# Editing a minibinder against an archaeal exosome protein

The target is an exosome protein from a Euryarchaeota archaeon, possibly a single domain of it: MAQCMSIRSIHVKVIASAIDDIELISNAVSNLLHKEAELEITRSKSYHGAMQTTIEGSAKRRRDVKQVANNFPRSFFNDLINNELERRIDDSKFLHFRLDLQEFVKGNIVLVKGDGRRHPVKVRMKIESYPGQDPLTEATKFLSGLATQTTEKDEPSITGS

The starting design is a minibinder of 77 residues: QALERVAVFEIRSEDGSEIKLRIRLERIGKKLIAFVDVRGAKTEEEYELVERVTREIRRELIRLFNMPVFFLLREIN

Predicted complex (target, then binder):
């Protein structure tokens, strides 16, 4: 009963433009993951030669993954389920989604829908599944559980009934 | 709320495409952040132009306010 059945690790990646403030982004990533998370920051050139910076970090311990999941508002999980969840799961059993970077640095978790954003916050979650189980089914069960499982009495209706 | 500072810039690429930048300055905690919304940039070269222009704007804002200014871009299409 205490076992988490769903997400094994969470990876966060931002490819920042040359003018973006790296420290601001790094602080936001650390706030999502864990203050002591080690971030990898690398500079590179894009295909066209523009400088860019990649900021990435992970939560891999079960306790840390659970805490990261708790940093998402419950409504976010419903948004994720209701917006093309099947397309966000790849053949390697990763759940992929993107967050709006400007909202992210403000402390807001806003799902990016569609293709029109450059430099989003890319989130990748490894799905824990048994051999033969469908990752979409397992992810849906997990996300539904998170969406309905409030941390404290946010449930509107039925305490004790 | 002494009028949130908003500036709109129009720049033209060498191909004649029109690119609009909307820059909003906001204080978040102890930081002054310029949120830049970019409309009309489509190619990597146009985005590089946007980055050059915004870097110059950043320098001017730092000089004007005599403090660090932090930038974040968002593409609006």
């Amino acid at each position: 009963m205490a076992q988490c059945m769903s997400i094994r690790s969470i990876h966060v990646k931002v490819i920042a433009s040359a003018i973006d403030d790296i420290e601001l982004i790094s602080n936001a990533v650390s706030n999502l993951l864990h203050k002591e998370a080690e971030l990898e920051i690398t500079r590179s050139k894009s295909y066209h030669g523009a400088m860019q910076t990649t900021i990435e970090g992970s939560a891999k311990r079960r306790r840390d993954v659970k805490q990261v999941a708790n940093n998402f508002p419950r409504s976010f999980f419903n948004d994720l389920i209701n917006n093309e969840l099947e397309r966000r799961i790849d053949d390697s059993k990763f759940l992929h989604f993107r967050l709006d970077l400007q909202e992210f640095v403000k402390g807001n978790i806003v799902l990016v829908k569609g293709d029109g954003r450059r430099h989003p916050v890319k989130v990748r979650m490894k799905i824990e599944s048994y051999p033969g189980q469908d990752p979409l089914t397992e992810a849906t069960k997990f996300l539904s559980g998170l969406a309905t499982q409030t941390t404290e009495k946010d449930e509107p209706s039925i305490t004790g009934s | 709320q002494a009028l949130e500072r908003v500036a709109v810039f129009e720049i033209r690429s060498e191909d004649g495409s029109e690119i609009k930048l909307r820059i909003r300055l906001e204080r978040i905690g102890k930081k002054l952040i310029a949120f830049v919304d970019v409309r009309g940039a489509k190619t990597e070269e146009e985005y590089e132009l946007v980055e050059r222009v915004t870097r110059e704007i950043r320098r001017e804002l730092i000089r004007l306010f005599n403090m660090p200014v932090f930038f974040l871009l968002r593409e609006i299409n």

The target site includes a loop from S17 to D21, helical patches around L24 and from L101 to K106, and outlying residues such as H48 and R118. The binder meets it with strands 2 to 4 and helix 1. All structures and binding effects here are computed, not measured, and may be mistaken.

Every edit is to the binder, and each trial is compared with the parent sequence, meaning the best design up to that point.

## Trial 1

Q: What follows from E26S in strand 2 together with E44R in helix 1?

A: Predicted binding stays about the same, so the parent sequence is kept. S26 gives up the salt bridge to target K106. R44 still rests against target H48 but cannot pair with target R118, which forms a salt bridge with binder E75 instead. That exchange may offset part of the loss.

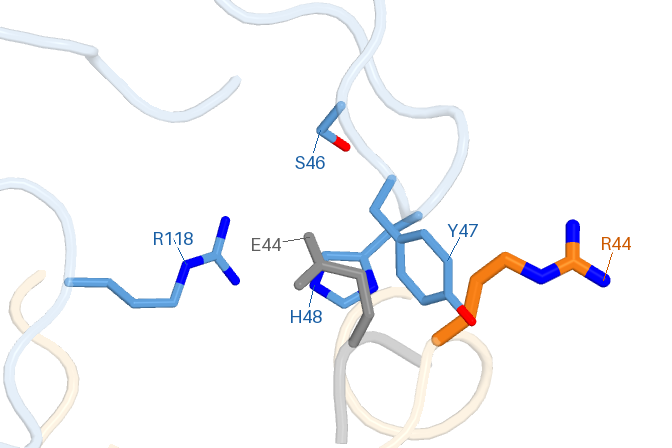
E44R near target H48 and R118, with the old side chain in gray, the new one in orange and target residues in blue. These views use one predicted model apiece and draw its polar contacts as dashes; only those that persist from model to model count as bonds in the text.

## Trial 2

Q: How does the design respond to E26W with R55N in helix 1?

A: The pair is level with the parent sequence by the score and is not adopted. W26 lies against target K106, trading a charge pair for ring contact, while the shorter N55 lets go of target I19. The binder shifts and L72 reaches target L101, so gains and losses may cancel.

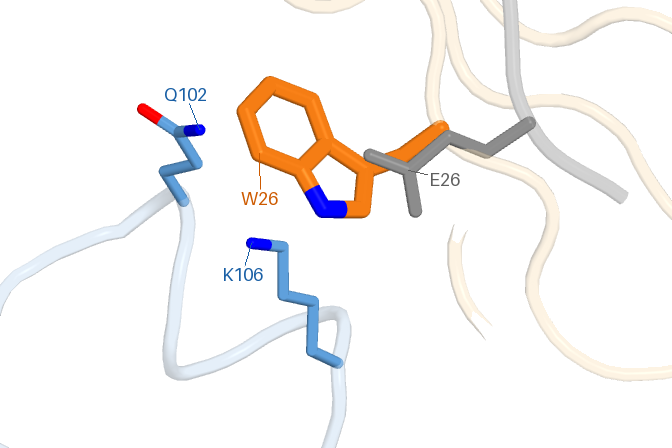
E26W with target Q102 and K106.

## Trial 3

Q: Does Y47F, which removes a hydroxyl in helix 1, make a difference?

A: It is computed to be neutral, and the tyrosine stays. Binder Y47 leans on target R118, whereas F47 only grazes it. Neither the hydroxyl nor that contact seems to count for much.

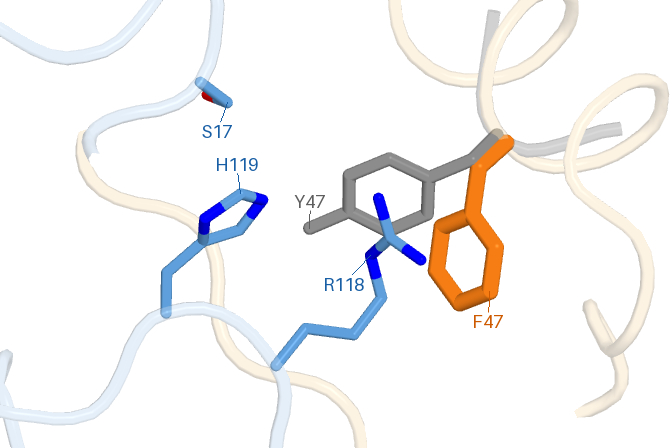
Y47F with target S17, R118 and H119.

## Trial 4

Q: What about E48I, the next position along the helix?

A: No real change in binding is predicted, and the edit is set aside. Binder E48 only brushes target H48, G49 and A50, and I48 makes no lasting contact. A hydrophobic side chain presumably gains little without a surface to cover.

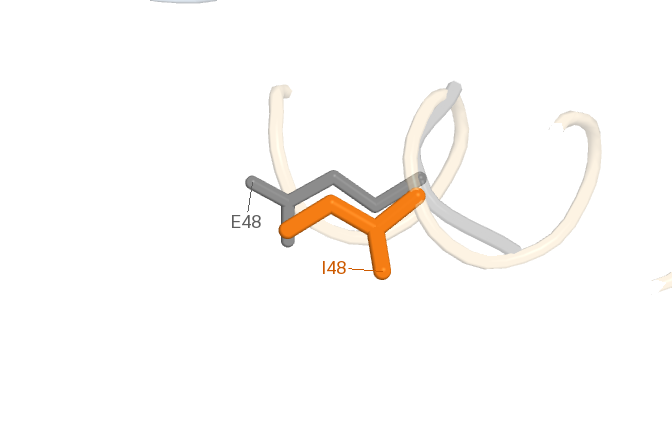
E48I, with the old binder laid onto the new pose and no target residue near enough to draw.

## Trial 5

Q: What do two tyrosines in helix 1, E51Y and T54Y, bring?

A: The variant is expected to bind about as well as the parent sequence, which stays. Both rings contact target I19, and Y54 also hydrogen-bonds to its backbone. However, binder E44 and Y47 lose target R118, and the backbone of binder V36 loses its hydrogen bond to target Q102. The new contacts appear to replace old ones.

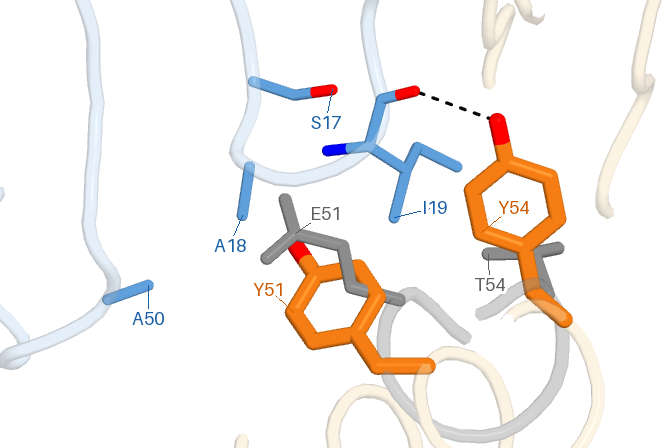
E51Y and T54Y beside target S17, A18, I19 and A50.

## Trial 6

Q: How do E44P, Y47W and E51T in helix 1 fare with L72D in strand 4?

A: The set is predicted to weaken binding and is dropped. The variant cannot be placed reliably on the target, so its contacts are unknown. In the parent sequence, L72 nestles among target D20, L24, I25 and V105. Aspartate would put a negative charge in a largely hydrophobic spot beside another aspartate. That is a plausible cause, though the other edits may contribute.

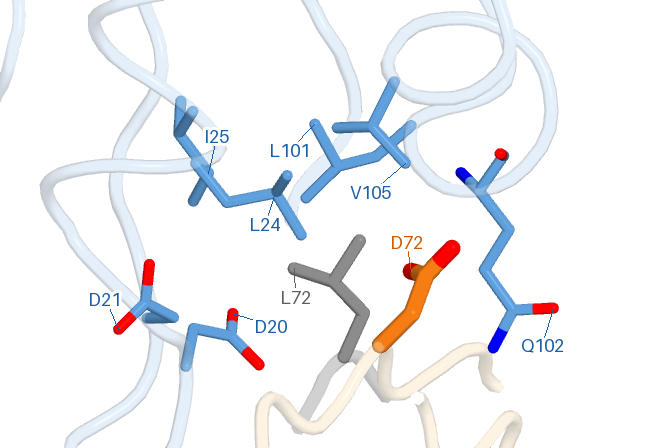
L72D laid onto the earlier design's pose, among target D20, L24, I25, L101 and V105.

## Trial 7

Q: What happens with E26Q, Y47F, L72G and E75L?

A: This variant is expected to be a weaker binder and is discarded. Its position on the target is also uncertain. Glycine would leave the leucine's space empty and could loosen strand 4, while L75 replaces a glutamate that touches target R118. Y47F is neutral alone, so suspicion falls on the other edits.

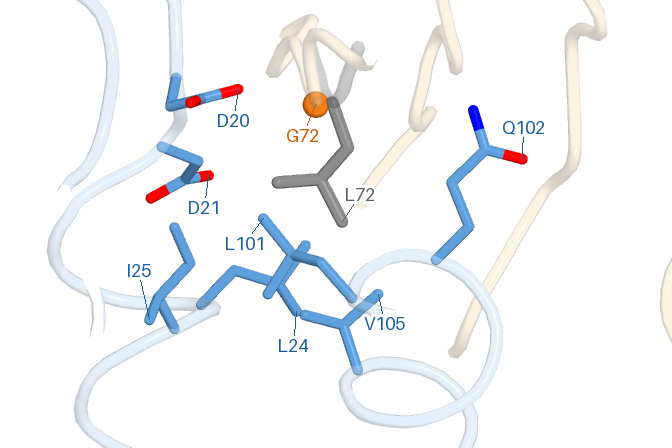
L72G with target D20, L24, I25, L101 and V105.

## Trial 8

Q: And the combination of E26L, I33V, E48P and L72K?

A: It is inferior by the score, leaving the parent sequence in place, and again no dependable binding arrangement emerges. Lysine would bring a charge to the hydrophobic patch, V33 shortens a side chain touching target L24, and P48 could disturb helix 1. Trials 6 to 8 all replace L72, which suggests that it anchors the interface, although none isolates it.

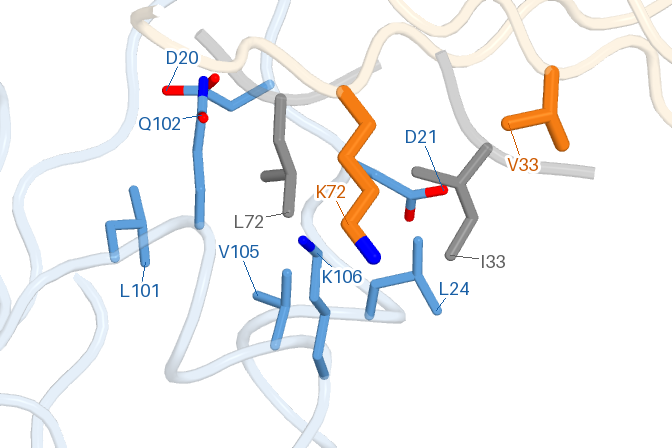
L72K and I33V near target L24, L101, V105 and K106.

## Trial 9

Q: What is the effect of L73S alone, in strand 4?

A: It is predicted to strengthen binding greatly, and the variant becomes the parent sequence. Like leucine, serine touches target I19 and makes a backbone hydrogen bond to target D20. Its hydroxyl adds hydrogen bonds to target S17 and D20, probably satisfying polar groups that leucine cannot. The binder also resettles: V36 exchanges target Q102 for I19, and E44 pairs with target K45 in place of R118. Some of the gain may come from that movement.

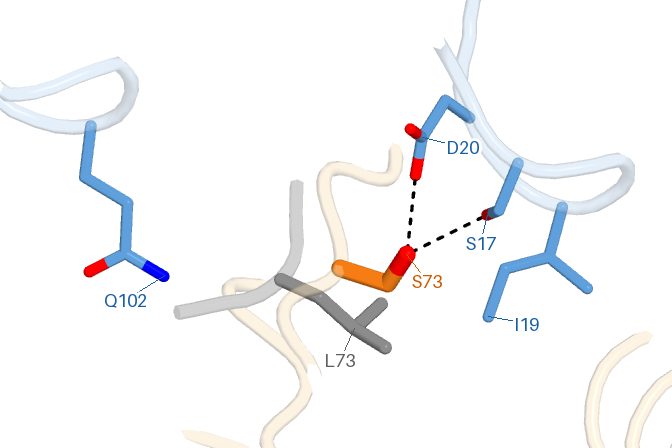
L73S with target S17, I19, D20 and Q102.

## Trial 10

Q: Where do I28V in strand 2, E44A in helix 1, and the loop edits T43S and I76M lead?

A: Together they are computed to be favorable, and all four enter the parent sequence. V28 keeps the contact with target K106. A44 gives up the salt bridge to target K45 and only skims H48, while S43 and M76 have no persistent partner on the target. The contacts do not explain the gain, and no single edit can take the credit.

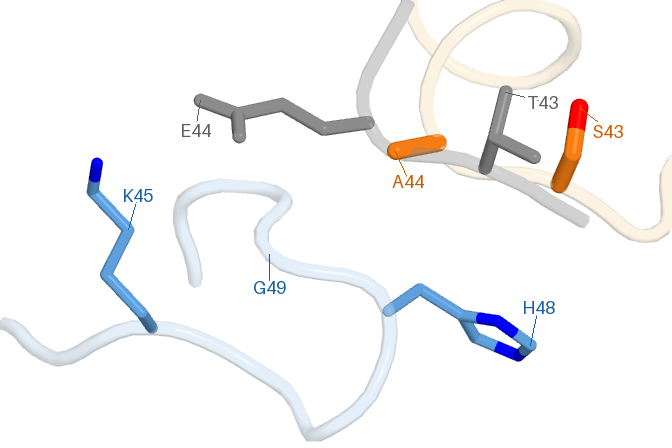
E44A and T43S near target K45, H48 and G49.

## Trial 11

Q: How do F70Y and S73I, both in strand 4, compare with the parent sequence?

A: They are predicted to weaken binding and are not retained. Y70 extends the ring's contact from target D21 to E23 and L24. I73 keeps target I19 and the backbone bond to D20, but has no hydroxyl to offer S17 and D20. Binder E51 also loses target A18. Given trial 9, the missing hydroxyl is the likelier cause.

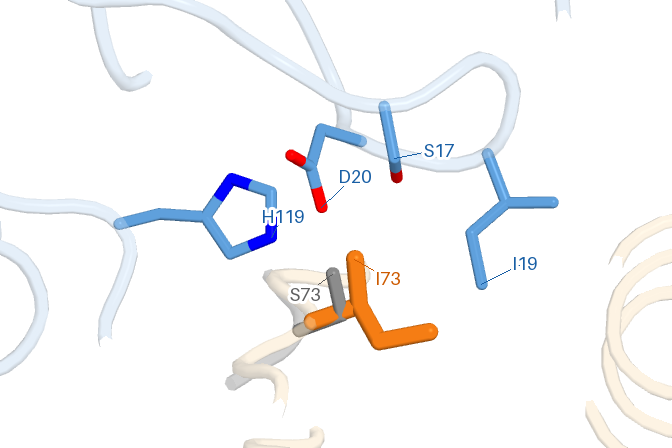
S73I with target S17, I19, D20 and H119.

## Trial 12

Q: What does F70Y do on its own?

A: Predicted binding is essentially unchanged, so F70 remains. Y70 touches target L24 as well as D21, to no evident benefit. This points to S73I as the source of the loss in trial 11, and supports a small polar residue at position 73.

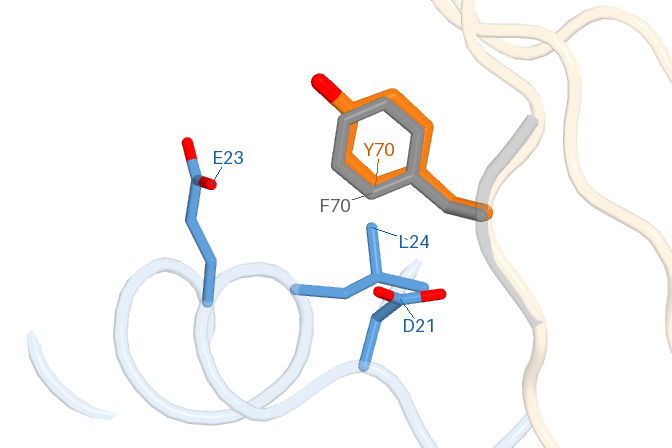
F70Y with target D21, E23 and L24.

## Trial 13

Q: What comes of pairing V28Q with F70M?

A: The pair is computed to be unfavorable and is left behind. Polar Q28 hardly reaches target V105 and K106, whereas valine sits against K106. M70 contacts target D21 and L24, but lacks a rigid ring. Either edit could be responsible. The design falls back even though binder D37 gains a hydrogen bond to target Q102 and binder R74 a salt bridge to target D100.

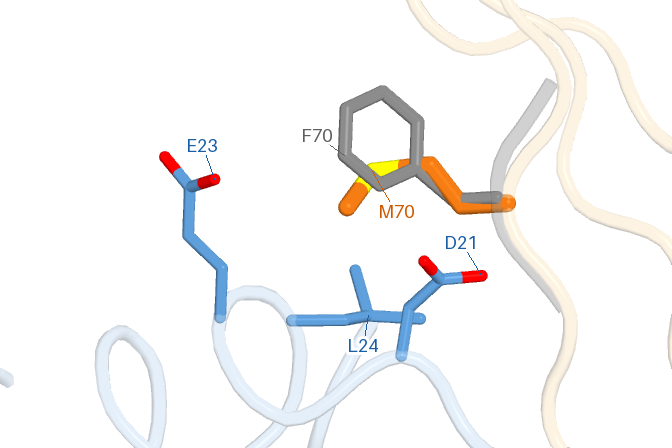
F70M with target D21, E23 and L24.

## Trial 14

Q: Do E10D and S13P in strand 1, E14K in a loop and R39Y in strand 3 alter anything?

A: The variant ties with the parent sequence by the score and is not taken up. None of these positions holds a contact with the target before or after, which probably explains why even a charge reversal makes little difference.

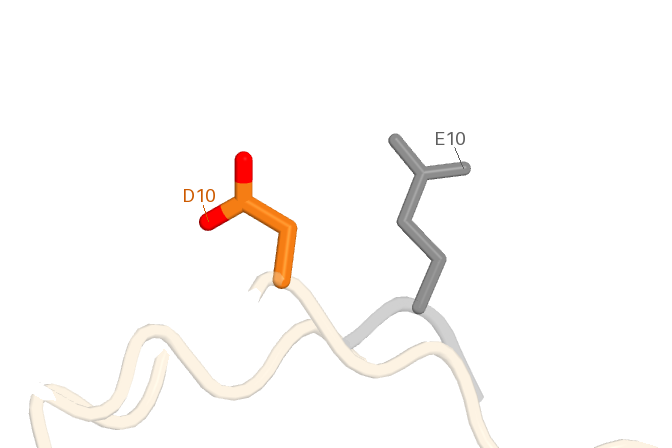
E10D, with the old binder laid onto the new pose and no target residue within drawing range.

## Trial 15

Q: What is the result of F35L in strand 3 with F70N, L72M and R74Y in strand 4?

A: The design is expected to be a much weaker binder, and the edits are rejected. F35 spans target Q102, V105 and K106, but L35 reaches only Q102. M72 still occupies the hydrophobic patch, N70 hydrogen-bonds to target D21, and Y74 removes a positive charge near target R118. Elsewhere, binder R24 loses its hydrogen bond to target Q102, and I33 moves from target L24 to K106. Reduced coverage of the target helices may outweigh the polar gains, but the four edits cannot be separated.

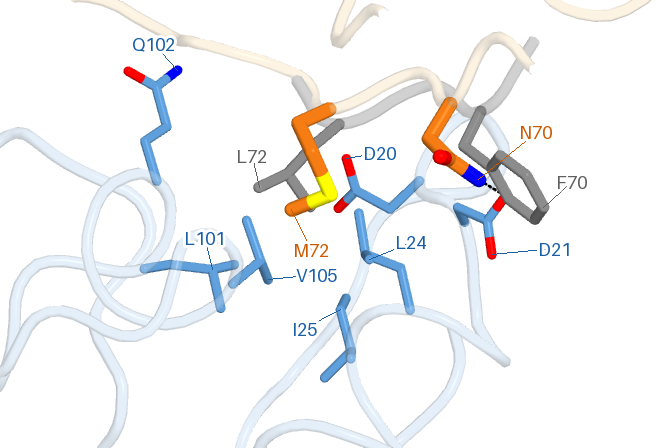
L72M and F70N with target D20, D21, L24, I25, L101 and V105.

## Trial 16

Q: How does the interface take E26Q, I33W, Y47T and T54V?

A: This set is far inferior by the score, so the parent sequence stands. W33 reaches target V105 and K106 as well as L24, but binder V28 loses K106 and F35 loses V105, suggesting that the large ring crowds its neighbors. Q26 forfeits the salt bridge to target K106, though trials 1 and 2 tolerate that loss. T47 touches target A50 instead of H48, and V54 keeps target I19. Crowding is a reasonable but untested explanation.

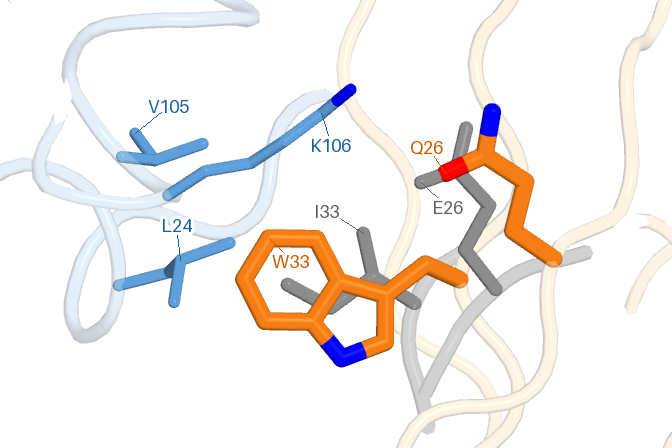
I33W and E26Q with target L24, V105 and K106.

## Trial 17

Q: What if D37N removes a charge from strand 3?

A: The edit is computed to make little difference, and D37 is kept. Aspartate is only just in touch with target Q102, and asparagine has no regular contact. Binder S73 and R74 gain hydrogen bonds to target H119, while E51 and T54 lose target I19, in what looks like an even trade.

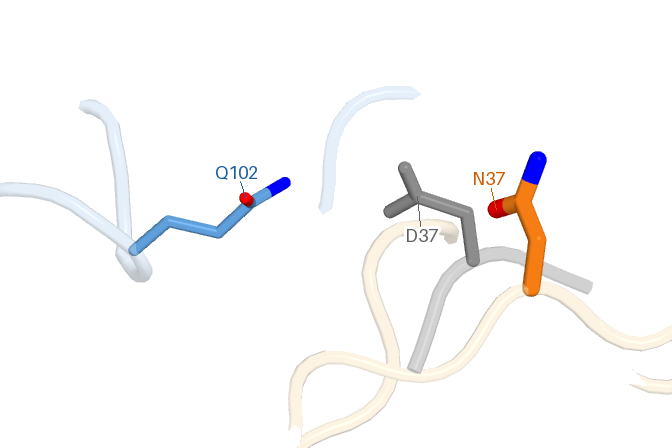
D37N with target Q102.

## Trial 18

Q: What do Y47W and V50L do together in helix 1?

A: They are predicted to strengthen binding, and both are carried forward. Binder Y47 rests on target H48, whereas the broader W47 covers target S17, I19 and A50. L50 just reaches target I19, and binder E51 loses its contact there. The tryptophan's coverage is the most visible explanation, but neither edit is tested alone. Y47W also appears in trial 6, where its companions may mask any benefit.

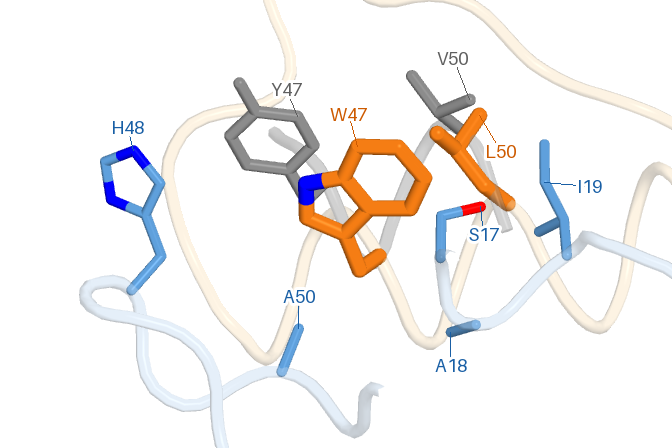
Y47W and V50L with target S17, A18, I19, H48 and A50.

## The final design

The best design overall comes from trial 18: QALERVAVFEIRSEDGSEIKLRIRLERVGKKLIAFVDVRGAKSAEEWELLERVTREIRRELIRLFNMPVFFLSREMN

It carries I28V, T43S, E44A, Y47W, V50L, L73S and I76M. It is expected to be a much stronger binder than the start, and its interface is modelled with confidence.

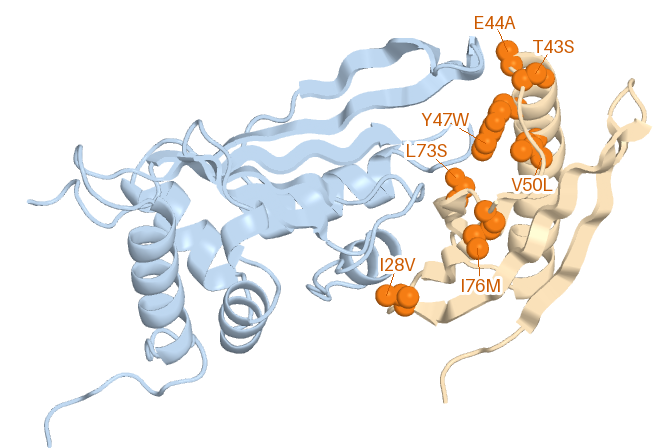
The final complex, with the target in pale blue, the binder in pale orange and side chains that differ from the start as orange spheres.

## What this target wants from a binder

The predictions favor a strand that runs along the target's S17 to D21 loop, with backbone hydrogen bonds from binder F71 and S73. The clearest preference is for serine at 73, small and able to hydrogen-bond to target S17 and D20, over leucine or isoleucine.

On the target helices, the predictions favor nonpolar coverage. Binder L72 meets target I25, L101 and V105, F35 spans Q102, V105 and K106, I33 covers L24, and V28 touches K106. Binder position 70, over target D21 and L24, accepts phenylalanine or tyrosine. In helix 1, W47 together with L50 suits the surface around target I19.

The changes to avoid, inferred from combined edits, are a charge or glycine at 72, a bulky ring at 33, a smaller side chain at 35, and glutamine at 28 with methionine at 70. The salt bridges from binder positions 26 and 44 appear dispensable, and extra contacts seem to offer little when they displace existing ones.